Student: The target is a bacterial phosphocarrier protein.

Its sequence is: MIQKSVLIINKLGLHARAAAKLVSTASAFSSQLKIGKDGRMVDCKSIMSVMMLAASKGTELILTAEGSDEEAAVDAITDLIDRRFDEEE

The starting nanobody, numbered sequentially along its chain, is: QVQLQESGGGLVQPGGSLRLSCAASGFTLRDDLWSWVRQAPGEGREWVSSILISDDLEFYAKSVKGRFTIARDNVKNTLYLLMDSLKSDDTAVYYCAKIDNYDSQEFDSWGQGTQVTVSS

Co-folded model of the target and the binder:
Amino acid sequence: MIQKSVLIINKLGLHARAAAKLVSTASAFSSQLKIGKDGRMVDCKSIMSVMMLAASKGTELILTAEGSDEEAAVDAITDLIDRRFDEEE
Amino acid sequence: QVQLQESGGGLVQPGGSLRLSCAASGFTLRDDLWSWVRQAPGEGREWVSSILISDDLEFYAKSVKGRFTIARDNVKNTLYLLMDSLKSDDTAVYYCAKIDNYDSQEFDSWGQGTQVTVSS
Repeated sequence: MIQKSVLIINKLGLHARAAAKLVSTASAFSSQLKIGKDGRMVDCKSIMSVMMLAASKGTELILTAEGSDEEAAVDAITDLIDRRFDEEE
Repeated sequence: QVQLQESGGGLVQPGGSLRLSCAASGFTLRDDLWSWVRQAPGEGREWVSSILISDDLEFYAKSVKGRFTIARDNVKNTLYLLMDSLKSDDTAVYYCAKIDNYDSQEFDSWGQGTQVTVSS
């Protein structure tokens, strides 16, 4: 199991398009993937759950991964977030 | 304002197929997330599939991946869900929903639903 802190840095935060990209990336992995804040952890593979986090720019979230590909999953999701979901801001 | 109308539901045997349609009227869809969400009797809503129009990216819940296909027809302004290899667990009311507000955390528009029943 991996637990890692990630920071939302894109201007619009986890809005619908960013959430869709997060879910797309997470769905490529077999690991159980959850993301959240303050003990409210949601499934990274459910776009409805991810959007309900309402994470804005500057929000620190906890990413957890458990599975055979947990390291690759964390790296991929962290990289996506650090690239601002491929948004210009 | 966007209005959504689902159709194509019905009674089908296990292993069968159905195609659901969701006709949209109102504003033209550009950077929308179109989705199918279902609700079985006595259960909460379960996300099924989405398409992000701008990037043409398709997303599927684990329970339906490989069996269901989401598609769209921009000329008819219609979203489809092609359902194959149906199981009794797929019995539900299927809703079409969409988001066209970049900051929205909730679906902006919902249809009234279409019933899919897989006999068991």

All the structures and binding effects here come from computation, not from measurement.

What does S54->Q in the binder's CDR2 do?

Tutor: Predicted binding is about the same, so the starting design remains the reference. S54 hydrogen-bonds to the target's R17, and the longer glutamine does too. Either polar side chain seems able to serve as the arginine's partner.

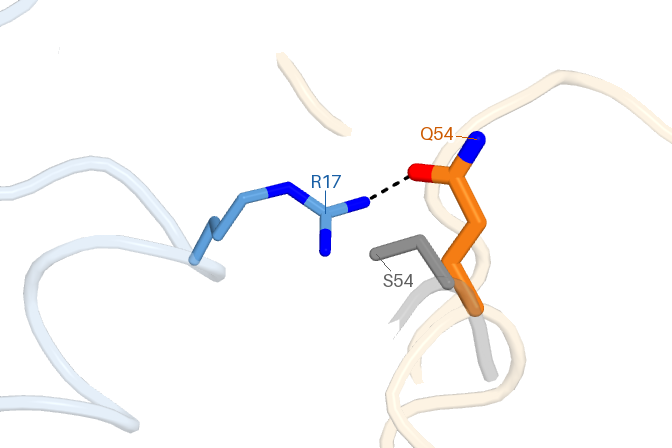
S54->Q beside target R17, with the old side chain in gray, the new one in orange and target residues in blue. The close-ups each come from a single predicted structure, whose polar contacts are dashed; a bond that most other predictions lack is treated as absent in the text.

Student: What about S54->Y together with Q105->I in CDR3?

Tutor: The prediction is again about level, and the reference stays. Y54 has no stable contact with the target, and binder position 105 shifts its packing from target A54 to M52. The binder's L57 gains contact with target A20, while its Y102 loses a backbone hydrogen bond to H15. These gains and losses may offset one another.

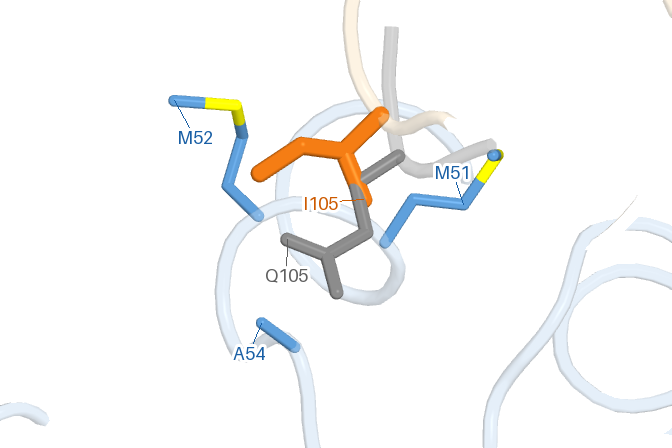
Q105->I with target M51, M52 and A54.

Student: How does L33->V in CDR1 fare with F107->Y in CDR3?

Tutor: This mutant is a poorer predicted binder. In the reference, L33 rests against target I47 and F107 against target M48. Valine shortens one hydrophobic side chain and tyrosine adds a polar hydroxyl to the other. Either could matter, but the model cannot place the mutant reliably, so its contacts are unknown.

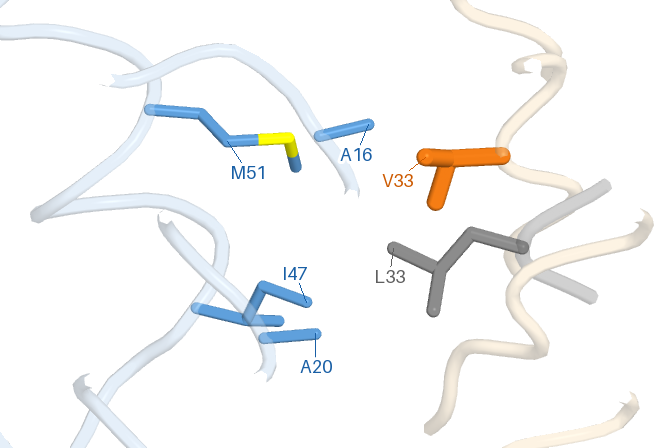
L33->V with target A16, A20, I47 and M51.

Student: And L52->F in CDR2 with F107->L?

Tutor: The pair comes out behind in the prediction. L52 normally fits against target R17 and A20, where a rigid ring may be too bulky, while leucine at 107 offers target M48 less surface. With two mutations and no dependable structure, neither explanation can be singled out.

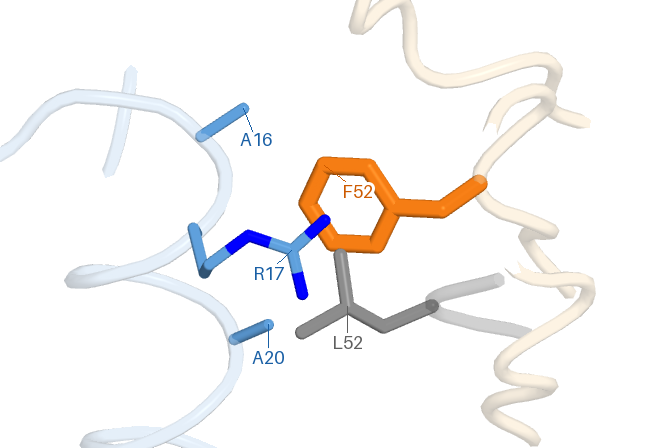
L52->F with target A16, R17 and A20.

Student: What happens with D55->Y alone, in CDR2?

Tutor: The predicted effect is negative. D55 forms salt bridges with the target's R17 and K21, and tyrosine has no negative charge to pair with them. That is the likely cost, although how this mutant sits on the target is uncertain.

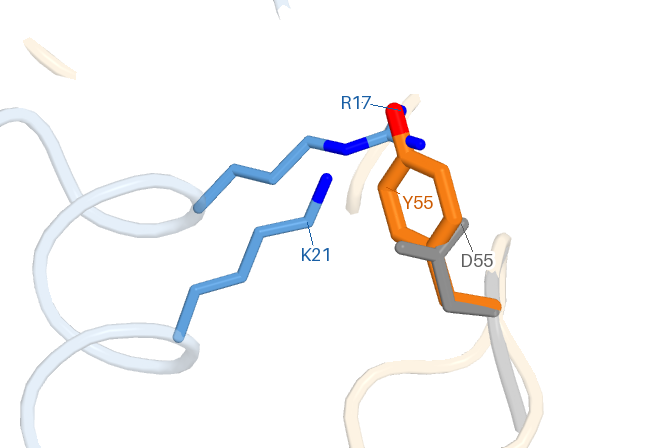
D55->Y near target R17 and K21, with the mutant laid onto the reference's pose.

Student: What does F59->K, also in CDR2, do?

Tutor: The mutant is predicted to bind more weakly. F59 lies across A20, V23 and S24 on a target helix. No clear binding arrangement emerges with lysine, but a flexible, charged side chain is plausibly a poor replacement for a ring on this largely nonpolar patch.

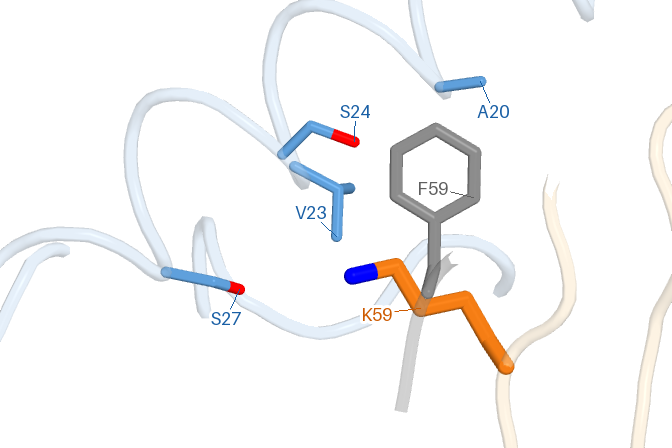
F59->K with target A20, V23, S24 and S27.

Student: How about D103->S in CDR3?

Tutor: It comes out ahead in the prediction and becomes the reference. D103 only grazes target L12, and S103 just brushes A16 and M51, while the binder's Y102 loses its backbone hydrogen bond to target H15. These contacts do not explain the gain. Perhaps a small, neutral residue is easier to accommodate here than a carboxylate, which is costly to shield from water.

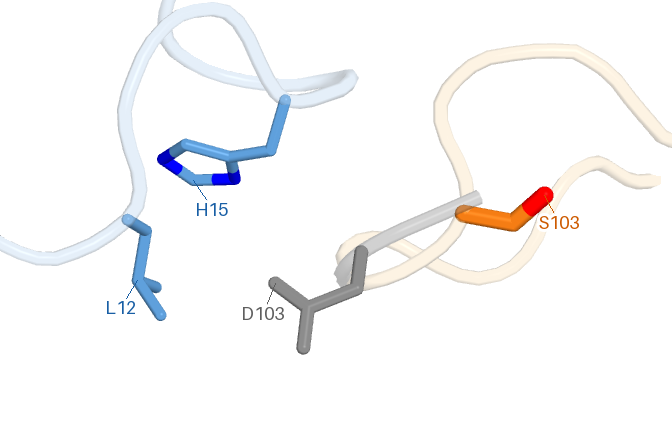
D103->S with target L12 and H15.

Student: With S103 in place, what do L52->Q and Q105->V do?

Tutor: By the model, this mutant is far less likely to bind. In the reference, L52 contacts target R17 and A20, and Q105 now lies against target M52. The mutant has no trustworthy placement. Making position 52 polar may spoil its packing, but the valine could share the blame.

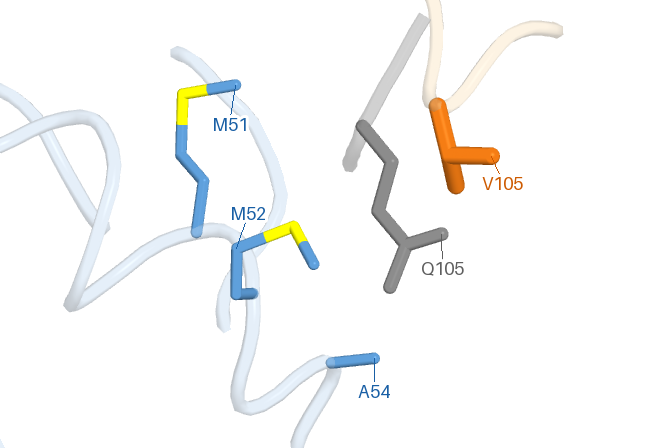
Q105->V near target M51, M52 and A54, with the mutant laid onto the reference's pose.

Student: And S50->Q in CDR2?

Tutor: That gives a poorer predicted binder, so serine stays. S50 makes only slight contact with target M48. There may be too little room for glutamine, though the modelled complex is too uncertain to show it.

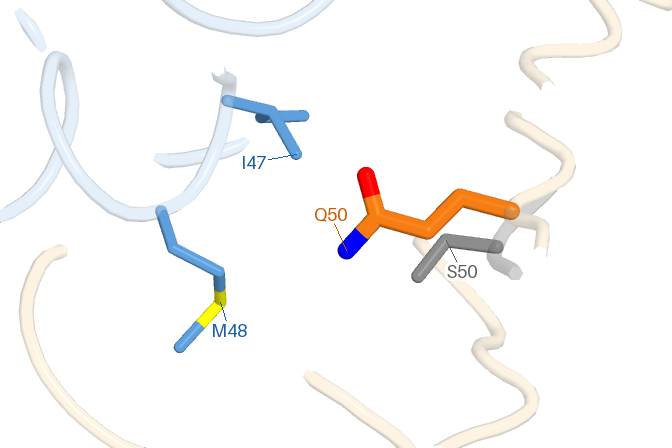
S50->Q with target I47 and M48.

Student: What comes of D32->N in CDR1?

Tutor: The mutant is predicted to bind much more tightly, and it is the new reference. Neither aspartate nor asparagine holds a steady contact with the target. Elsewhere, binder L33 gains packing on target A20, binder I99 gains it on A16, and binder K65 hydrogen-bonds to the backbone of target S27. The mutation removes a negative charge with little change in shape, so it may act indirectly, through loop conformation or electrostatics.

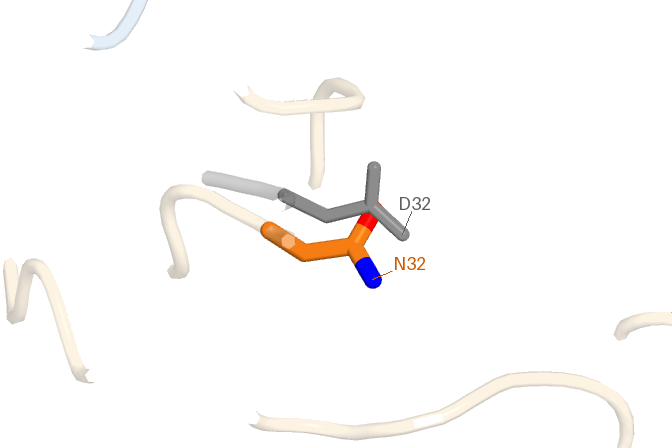
D32->N, with no target residue close enough to be drawn.

Student: What about Y102->D with Q105->G, both in CDR3?

Tutor: The predicted effect is strongly negative. Y102 packs against target L12 and H15, whereas aspartate hardly reaches L12. Q105 lies against target A54 in this reference, and glycine only skims M51. Binder N101 trades its backbone-to-backbone bond with target R17 for another hydrogen bond to that backbone, and the new L33 and K65 contacts disappear. Losing the ring is a plausible cause, but glycine may also loosen the loop.

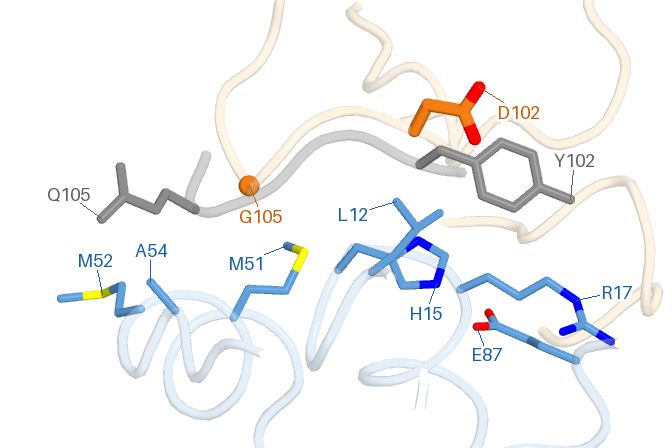
Y102->D and Q105->G with target L12, H15, R17, M51, M52, A54 and E87.

Student: How does L29->I in CDR1 fare?

Tutor: It comes out far behind in the prediction. Neither residue has a lasting target contact, yet binder L33 loses target A20, K65 loses its bond to target S27, and N101 loses its backbone bond with target A16. Isoleucine branches closer to the backbone than leucine, which may disturb the nanobody's own packing and shift its loops.

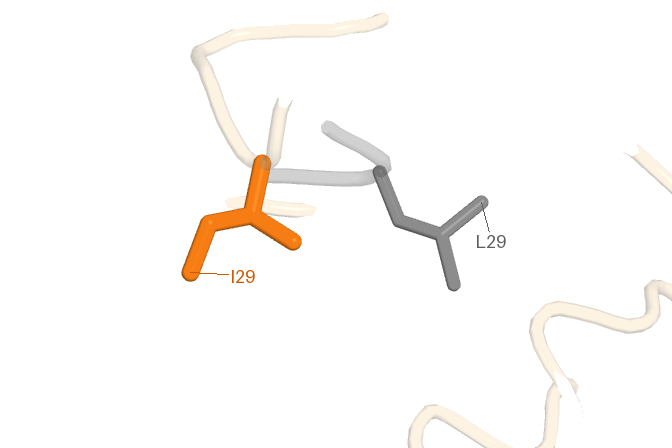
L29->I, with the old binder laid onto the new pose and no target residue close enough to be drawn.

Student: And I99->T in CDR3?

Tutor: Binding is predicted to be weaker. Threonine touches the same target residues as isoleucine, A16 and M51, but it is smaller and brings a hydroxyl to a nonpolar spot, which probably suits it less. Other contacts move too: binder L33 exchanges target A20 for A16 and M51, L57 gains target S24, and K65 and Q105 let go of target S27 and A54.

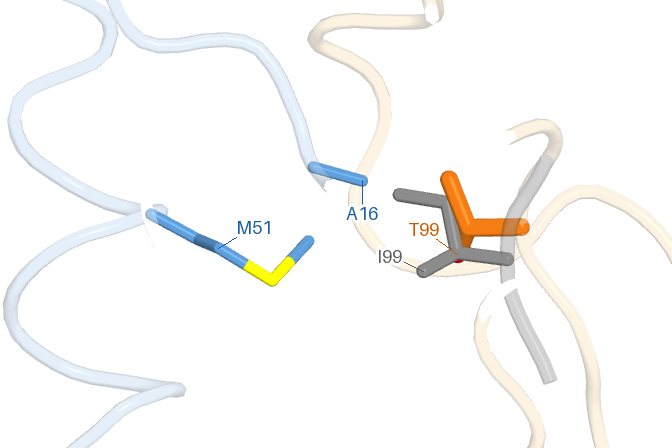
I99->T with target A16 and M51.

Student: What does S104->N, further along that loop, do?

Tutor: It makes binding less likely, by the model. S104 lightly touches the target's L14, H15 and A54, while asparagine packs against H15. The closer contact does not account for the loss, though the loop may simply prefer a small residue here.

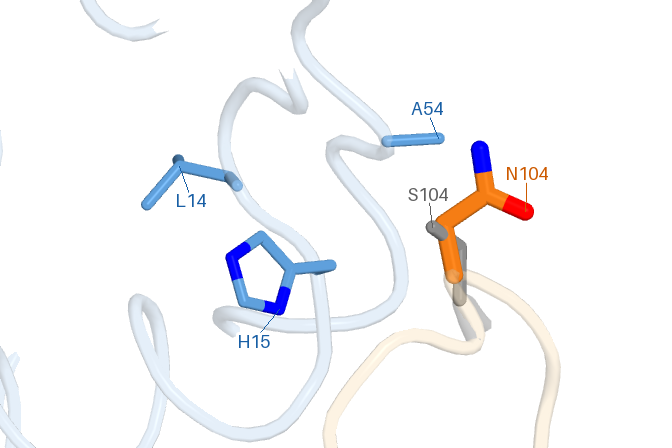
S104->N with target L14, H15 and A54.

Student: What about W34->M in CDR1 with E106->G in CDR3?

Tutor: This is a better predicted binder, and both mutations pass into the reference. Position 34 has no steady target contact before or after, and glycine gives up E106's faint touch on target M51. Binder L33 moves from target A20 to A16 and M51, L57 gains target S24, and K65 and Q105 release target S27 and A54. The same shifts accompany I99->T, so they cannot by themselves explain the gain. Removing another negative charge may help, but neither mutation is tested alone.

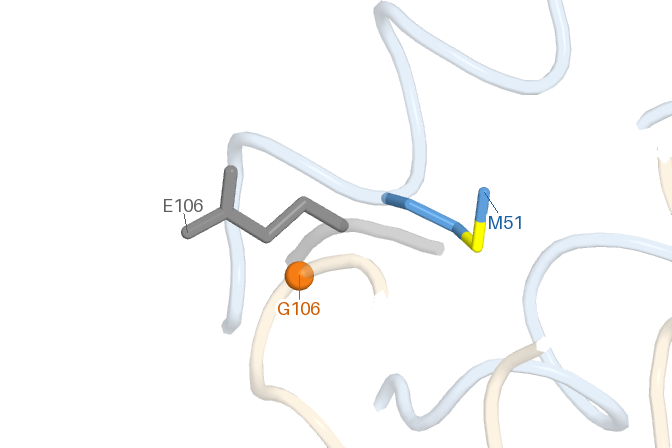
E106->G with target M51.

Student: How does S103->F compare with that reference?

Tutor: Its predicted effect is negative, and serine is kept. Both residues make a backbone-to-backbone hydrogen bond with target A16, so the difference presumably lies in the side chain. Serine now outranks both aspartate and phenylalanine, suggesting that this position suits something small and uncharged.

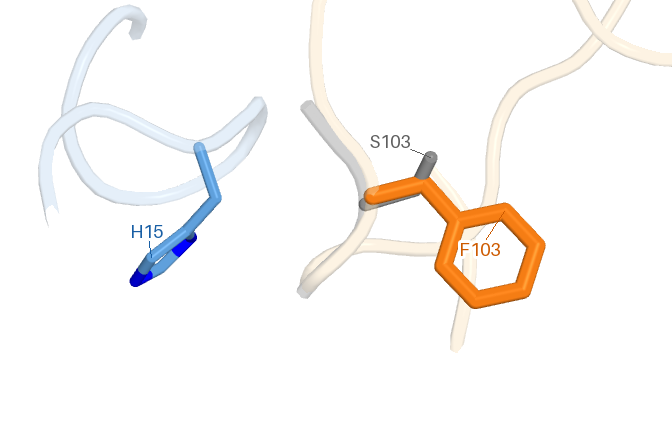
S103->F with target H15.

Student: What happens when L33->V is paired with N101->D in CDR3?

Tutor: The mutant is predicted to bind far more weakly. L33 spans target A16, I47 and M51, but valine reaches only A16, and binder L57 also loses target K21. D101 keeps the asparagine's backbone hydrogen bonds to target H15, A16 and R17, and its packing on R17. Both mutants carrying V33 fall behind, which points toward leucine's reach, but neither isolates it, and the added charge could also hurt.

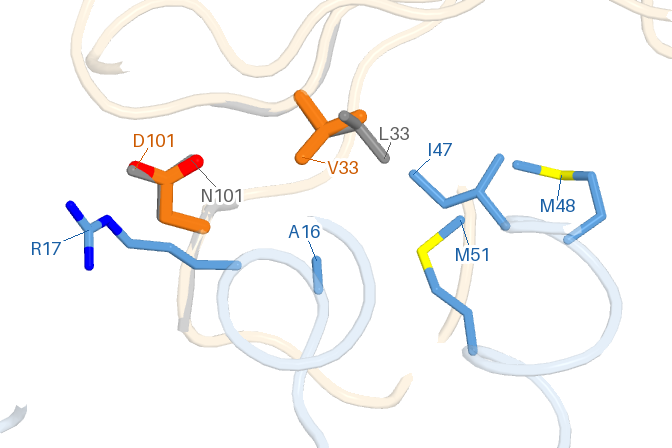
N101->D and L33->V with target A16, R17, I47, M48 and M51.

Student: And D55->Y combined with F107->I?

Tutor: That is a much poorer predicted binder, and the reference holds. Y55 hydrogen-bonds to target R17 and packs against it, but the salt bridges to R17 and K21 are gone. I107 still contacts target M48. The binder's framework residue W47 gains target S46, while L33 loses target A16 and M51 and L52 loses R17. Since D55->Y also falls behind alone, the missing charge probably contributes.

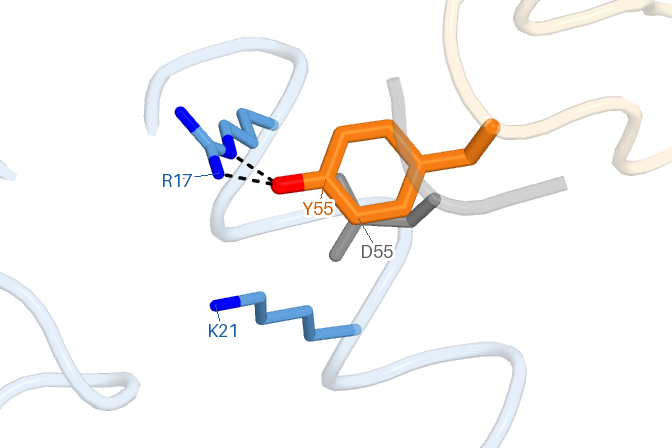
D55->Y with target R17 and K21.

Student: Which design is best overall?

Tutor: The one carrying D32->N, W34->M, D103->S and E106->G. It comes out far ahead of the start in the prediction, and its interface is modelled with confidence.

Its sequence is: QVQLQESGGGLVQPGGSLRLSCAASGFTLRDNLMSWVRQAPGEGREWVSSILISDDLEFYAKSVKGRFTIARDNVKNTLYLLMDSLKSDDTAVYYCAKIDNYSSQGFDSWGQGTQVTVSS

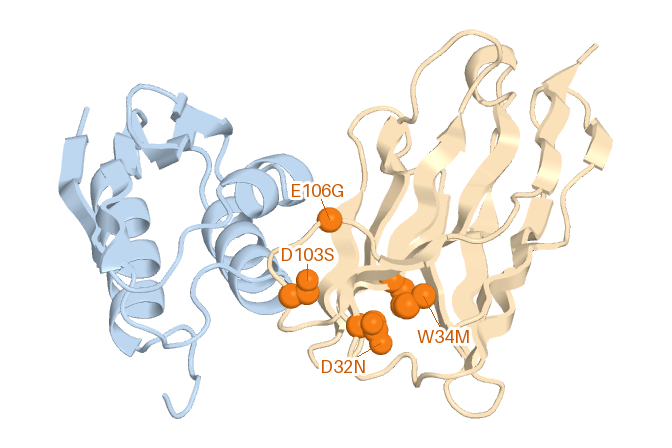
The whole final complex, with the target in pale blue, the binder in pale orange and the side chains that differ from the start as orange spheres.

Student: So what does this target want from a binder?

Tutor: The predictions favor hydrophobic cover for its helices. The binder's L33, W47, I99 and F107 share the patch formed by target A16, I47, M48 and M51, while binder L52, L57 and F59 cover the helical face from R17 to S24. Beside them, an acidic residue at binder position 55 pairs with target R17 and K21.

In CDR3, the favored arrangement has N101 and S103 making backbone hydrogen bonds along target H15 to R17, the ring of Y102 against target L12, H15 and R17, and small, neutral side chains at 103 and 104. The best design also drops the negative charges at binder positions 32, 103 and 106, although the evidence at 106 comes only from a double mutant.

The predictions argue against removing the charge at 55, putting polar or charged residues at 59 or 99, and enlarging 50, 103 or 104. Paired mutations suggest, less firmly, keeping L33, L52, Y102 and F107. Binder residues without steady target contacts deserve care too, since the model strongly prefers leucine to isoleucine at 29 and asparagine to aspartate at 32.